We began with a 68-residue minibinder and its target, the sporulation-specific cell division protein SsgB.

Here is the target: MSTDIEQFVEARLVSATPRMPSIPATLHYDRRDPFAVRMTFPAPATLEGVDVCWLFARDLLAAGLREPEGDGDVRVRPYGFDRTVLEFHAPEGAAVVHVHSREIRRFLEATSELVPLGLEHLQFDLDHGLAELMRDAC

And here is the starting design: MTREELIAKVGIVIAAYRTGGFSAASEEAIDEITDEDLDLLPEKYAKVIRKILPEVRRRRRERRRRRR

Here is the predicted structure of the unmutated complex.
């Protein structure tokens, strides 16, 4: 039943001003969906007033700690010595947040204890994978 | 390719289809699946993967051209 990791993190929103307001976010990982992670922003913290969810590859997040990764809707890169930048691109615009790299690393370590990177296939179930495809997108 | 190896790569394809991001490792796995390999799966699974795999590959090509 408890097959997932949830980690609350502070995300700092990049804006036109030098202020980077803090918004709450949560990183999620479920061993039954071993290749993917989710980052969610609660409704009070979003401009649209609804919960926002981004699904992306765990290996993209891991690689993005070390070097710029991704060329699609989610892009991840290190910034300075202690921050990780995540860019979320949608047709209506992009959101860019900074998260402390230590938090990303802690999350990835916790997920790796559940399912080691590179061994996701041992947890992957084809029926579950197809069920995820049949669900409406988040 | 063995059935186990194929299932692992299929997992990567499904994740790539569902997500907005790729890494170099996941892109290599996507390239290794042939149409013939999919015959190792029961038809209900093979049918779905045949549908989504070209879409994943097309998205990758388009993203590589856009440069950002």

The binder's first helix lay against target F35, H121 and L133, with binder R18 forming salt bridges to target D33 and E132. In the following loop, G20 made backbone hydrogen bonds to target D73 and V74. From the fourth helix, Y45 and V48 rested on target L130, while R63 reached target D71. Every structure and outcome you will meet was computed, and none was measured.

## Mutant 1: E4D, A8H, T19S

Versus the starting design, E4D, A8H and T19S were predicted to bind far better. In the first helix, A8 had touched only target H121; histidine also reached F35 and G118 and hydrogen-bonded to E120. Binder D4 picked up target H121, and S19 kept the loop's contacts. The histidine is a tempting explanation, but we cannot separate the three. All were carried forward.

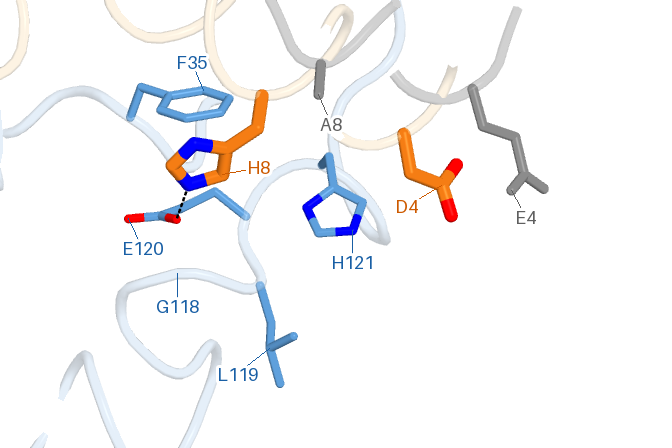
A8H and E4D beside target F35, E120 and H121, with old side chains gray, new ones orange and target residues blue. Dashes in these pictures mark polar contacts in a single prediction; the discussion ignores those that don't recur across predictions.

## Mutant 2: I14L

Our calculations indicated that I14L favored complex formation over the best design so far. Both side chains met target L133, so that contact doesn't explain it, though binder I12 and S23 gained contacts with target D59 and E69, respectively. The leucine stayed.

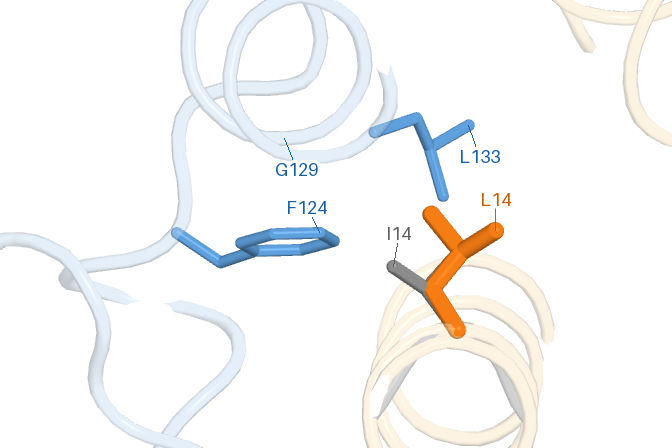
I14L near target F124, G129 and L133.

## Mutant 3: A15Y, K44Y

With A15Y and K44Y, recognition of the target was expected to deteriorate sharply. Binder A15 had nestled against target F35 and A57, and binder K44 had paired with target D127. The mutant could not be placed reliably, so crowding by tyrosine and a lost salt bridge remained guesses.

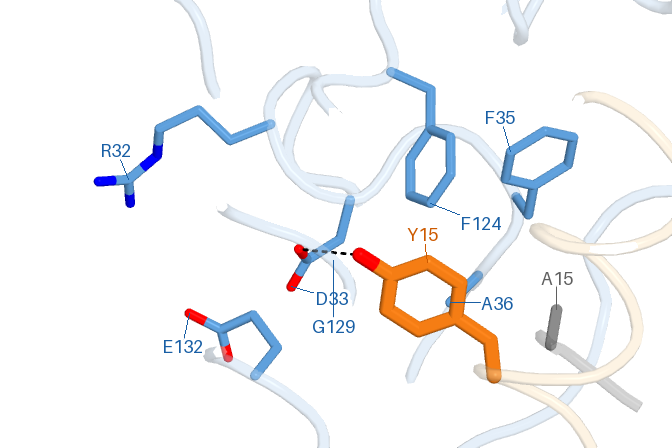
A15Y among target D33, F35 and A36.

## Mutant 4: R18E, V48E

With R18E and V48E in place, predicted binding was far worse, and no dependable arrangement emerged. Plausibly, glutamate at binder position 18 repelled the arginine's former partners, target D33 and E132, while the other put a charge against the target's greasy L130.

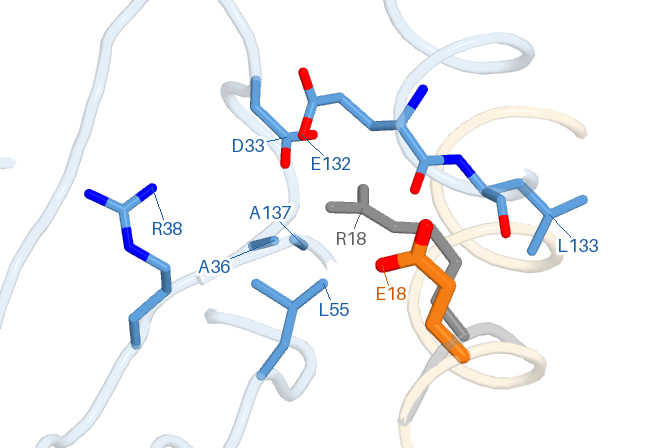
R18E near target D33, R38 and E132.

## Mutant 5: S26A

We evaluated S26A, and computed binding about matched the best design so far. This second-helix serine had no steady partner, and alanine only grazed target D59, so little seemed at stake. Serine stayed.

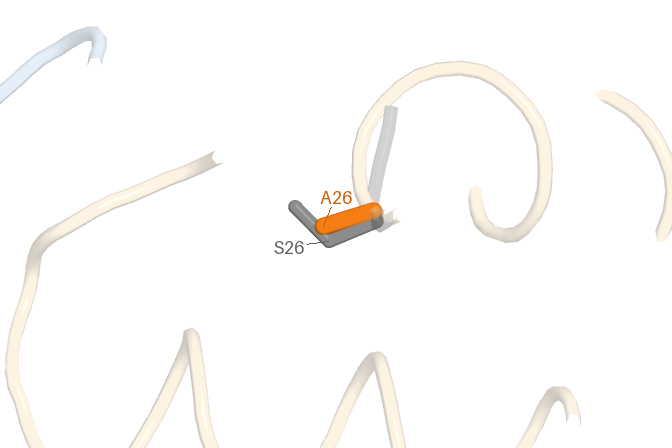
S26A, with no target residue close enough to draw.

## Mutant 6: A15G, V48A

Versus the best design so far, A15G with V48A was predicted to bind far worse. Binder position 48 still touched target L130, but position 15 lost target F35 and A57, and binder F22 let go of target D71. Glycine may also have loosened the first helix.

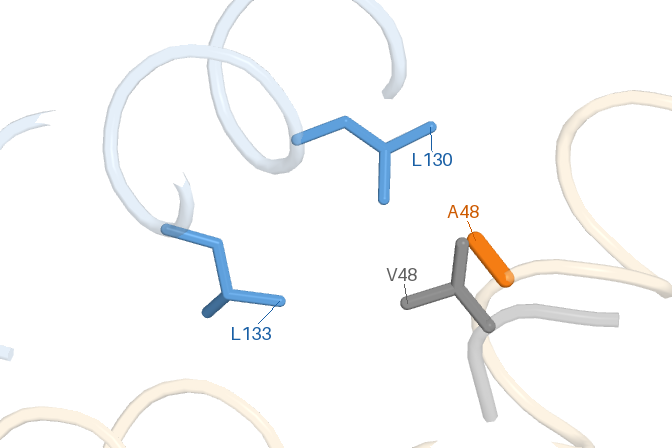
V48A beside target L130 and L133.

## Mutant 7: V10W, V48W, R63Q

The calculations indicated that V10W, V48W and R63Q disfavored complex formation. Binder W10 hardly engaged, while W48 spread across target L126, G129, L130 and L133. Meanwhile, binder Y45 lost target L130, and Q63 traded a salt bridge with target D71 for a hydrogen bond to D73. Perhaps those losses outweighed the added coverage.

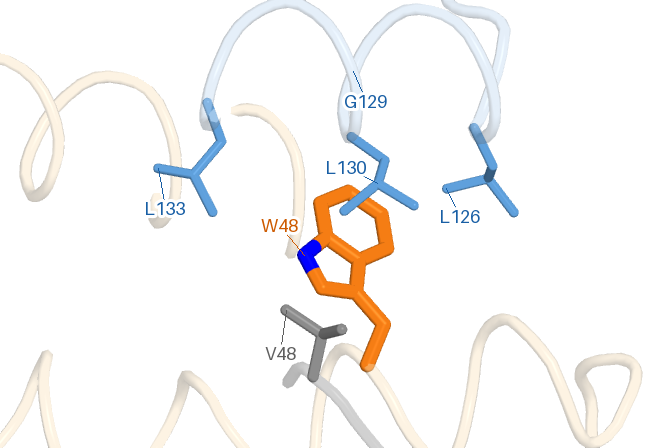
V48W against target L126, L130 and L133.

## Mutant 8: D4M, F22R, R67E

Once D4M, F22R and R67E were made, modelled recognition fell steeply, leaving no trustworthy complex. Binder D4 had touched target H121, and both F22 and R67 had held target D71. Turning R67 negative may have swapped a salt bridge for repulsion, though any of the three could have mattered.

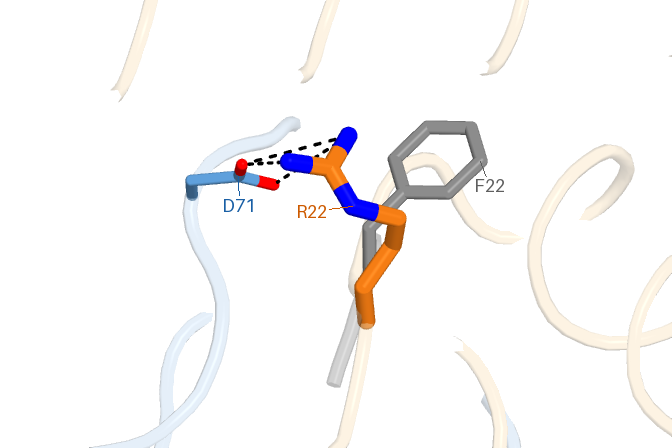
F22R near target D71.

## Mutant 9: A15L, F22V

With A15L and F22V in place, the binder was expected to bind better. Leucine kept alanine's partners, target F35 and A57, and added A36 and L55. In the binder's loop, position 22 shifted from target D71 to A57, and G20 gained a backbone hydrogen bond to target L55. Together they probably covered this hydrophobic patch more fully, and both were carried forward.

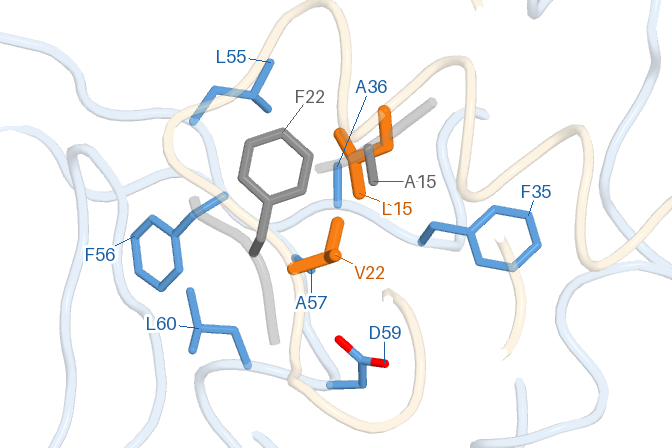
A15L and F22V by target F35, A36, L55 and A57.

## Mutant 10: R64H

R64H was evaluated next, and its predicted binding roughly equalled the best design so far. Arginine in the fourth helix had merely brushed target D71, whereas histidine hydrogen-bonded to it. That bond apparently added little, and the replacement was dropped.

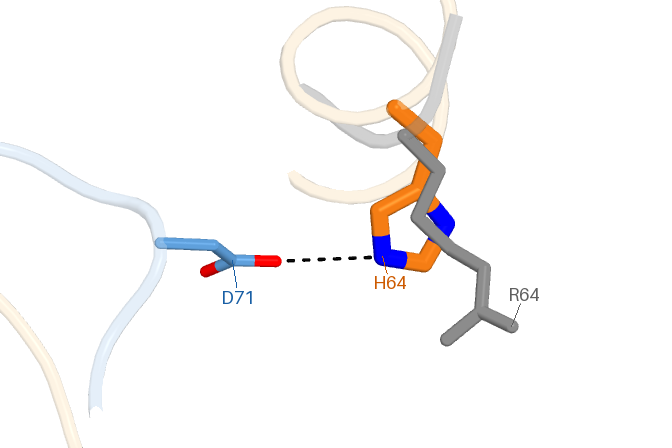
R64H beside target D71.

## Mutant 11: A24L, Y45Q

Against the best design so far, A24L with Y45Q was modelled as binding about equally well. Leucine added packing on target E69. Glutamine preserved tyrosine's hydrogen bond to target D127 and contacts with L126 and L130, though binder K44 lost its salt bridge. Gains and losses may have cancelled; neither replacement was kept.

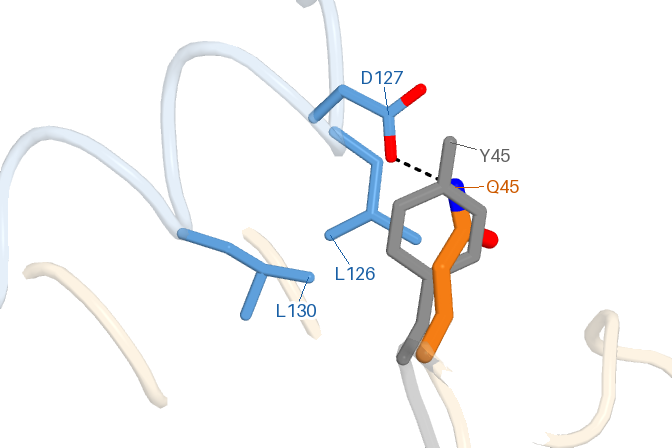
Y45Q near target L126, D127 and L130.

## Mutant 12: S23F

Our calculations indicated that S23F strongly disfavored the complex. This loop serine had hydrogen-bonded to target D59 through both backbone and side chain. Phenylalanine touched more, adding target L60, A63 and E69, but those bonds vanished, as did binder A24's bond to E69. Polar anchoring here seemed to matter more than bulk.

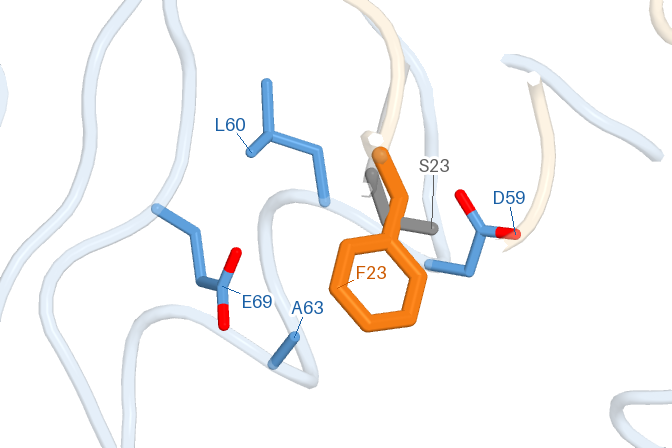
S23F among target D59, L60, A63 and E69.

## Mutant 13: H8I, G21V, S23R

Given H8I, G21V and S23R, recognition was predicted to deteriorate greatly. Isoleucine lost histidine's hydrogen bond to target E120, and arginine exchanged serine's bonds to target D59 for a salt bridge with E69. Valine added packing, but neighboring binder G20 lost backbone bonds to target L55 and D73. Again, new contacts apparently could not replace hydrogen bonds.

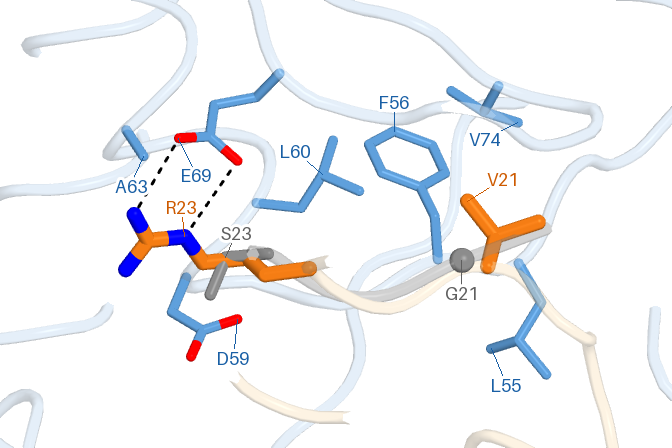
S23R and G21V near target F56, D59, E69 and V74.

## Mutant 14: I12Y, G21N, A24L

With I12Y, G21N and A24L in place, expected binding stayed about the same. Tyrosine added a hydrogen bond to target D59, and leucine leaned on target E69. Binder G20 lost its bonds to target L55, D73 and V74, but asparagine bonded to those same backbones, plausibly compensating. None was carried forward.

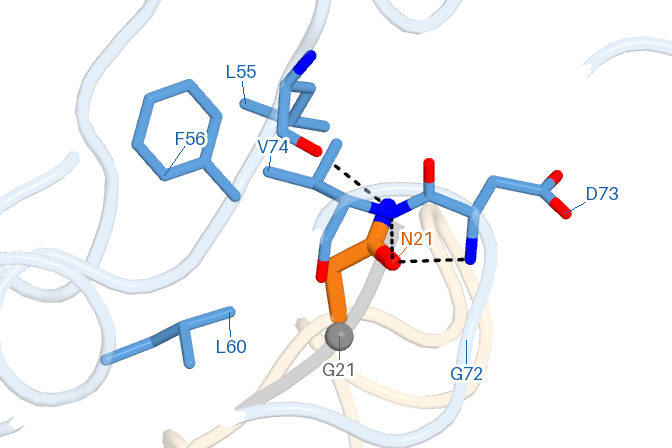
G21N beside target L55, D73 and V74.

## Mutant 15: L14P, S19E

We evaluated L14P with S19E, and computed binding was far weaker than for the best design so far. Leucine had touched target F124, G129, L130 and L133; proline kept only L133 and may have distorted the helix. Glutamate gave up serine's contact with target L55 and sat near the similarly charged D73.

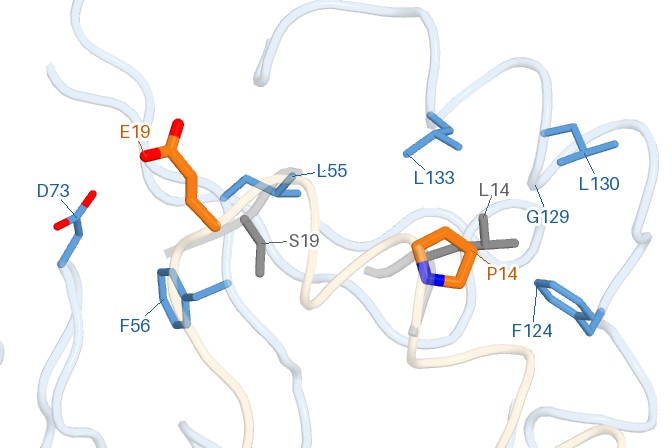
L14P and S19E near target L55, D73 and L133.

## Mutant 16: D4E, R18Q, R63W

Versus the best design so far, D4E, R18Q and R63W were predicted to bind worse. Binder position 4 still met target H121. However, glutamine lost the salt bridges to target D33 and E132, and tryptophan the one to D71, suggesting that these acidic sites preferred positive partners.

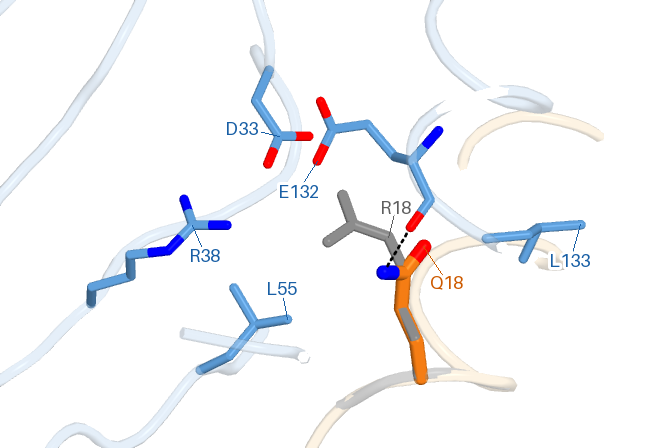
R18Q by target D33, L55 and E132.

## Mutant 17: L41F, V48I, R64Q

The calculations indicated that L41F, V48I and R64Q were roughly neutral toward complex formation. Phenylalanine settled on target L126, isoleucine kept valine's contact with target L130, and glutamine lost only a glancing touch on D71. Binder K44's salt bridge also went, perhaps offsetting the extra packing. None was kept.

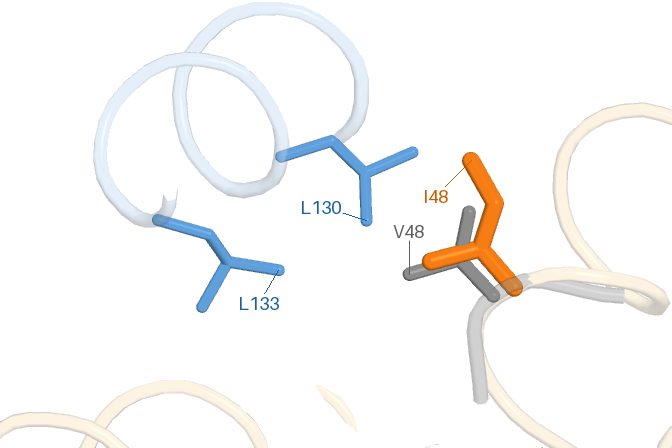
V48I beside target L130 and L133.

## Mutant 18: V10N, L14I, R18M

With V10N, L14I and R18M made, recognition was expected to worsen greatly. Binder position 10 had little contact to lose, but isoleucine retreated to target L133 alone. Methionine packed well yet could not keep the salt bridges to target D33 and E132, and binder H8 lost its bond to target E120. These losses probably added up.

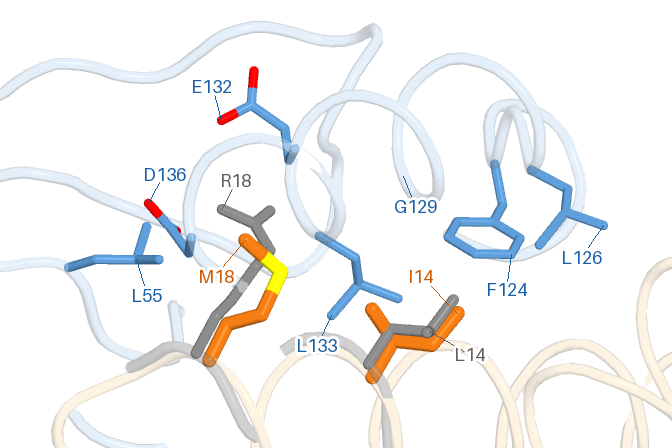
R18M and L14I among target L55, E132 and L133.

## What the predictions favored

The best design overall was mutant 9, carrying E4D, A8H, I14L, A15L, T19S and F22V. It was predicted to bind far better than the start, with a confidently modelled interface.

Here is its sequence: MTRDELIHKVGIVLLAYRSGGVSAASEEAIDEITDEDLDLLPEKYAKVIRKILPEVRRRRRERRRRRR

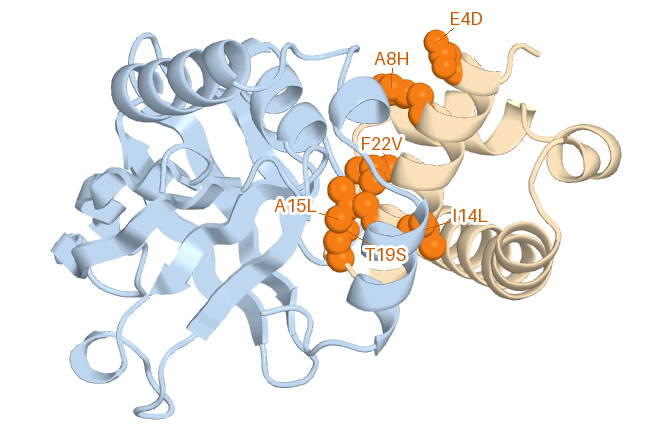
The final complex, with the target pale blue, the binder pale orange and side chains that differ from the start as orange spheres.

So what did SsgB want? In the binder's first helix, the predictions favored leucine at 14, facing the target helix around L133, and leucine at 15, on the patch around target F35 and A57, the latter tested only alongside valine at 22. They also favored histidine at 8, bonding to target E120, and arginine at 18, between target D33 and E132, although neither was tested alone.

In the binder's loop, they favored hydrogen bonds to the target's backbone, through G20 or an asparagine at 21, and serine at 23 for target D59. In the fourth helix, valine or isoleucine at 48 suited target L130, and arginine at 63 suited D71.

The clearest thing to avoid was a bulky residue at binder position 23. Combined replacements also argued against losing R18, proline at 14, glycine or tyrosine at 15, and negative charges facing the target's acidic residues. Extra contact tended not to help when it cost hydrogen bonds or salt bridges.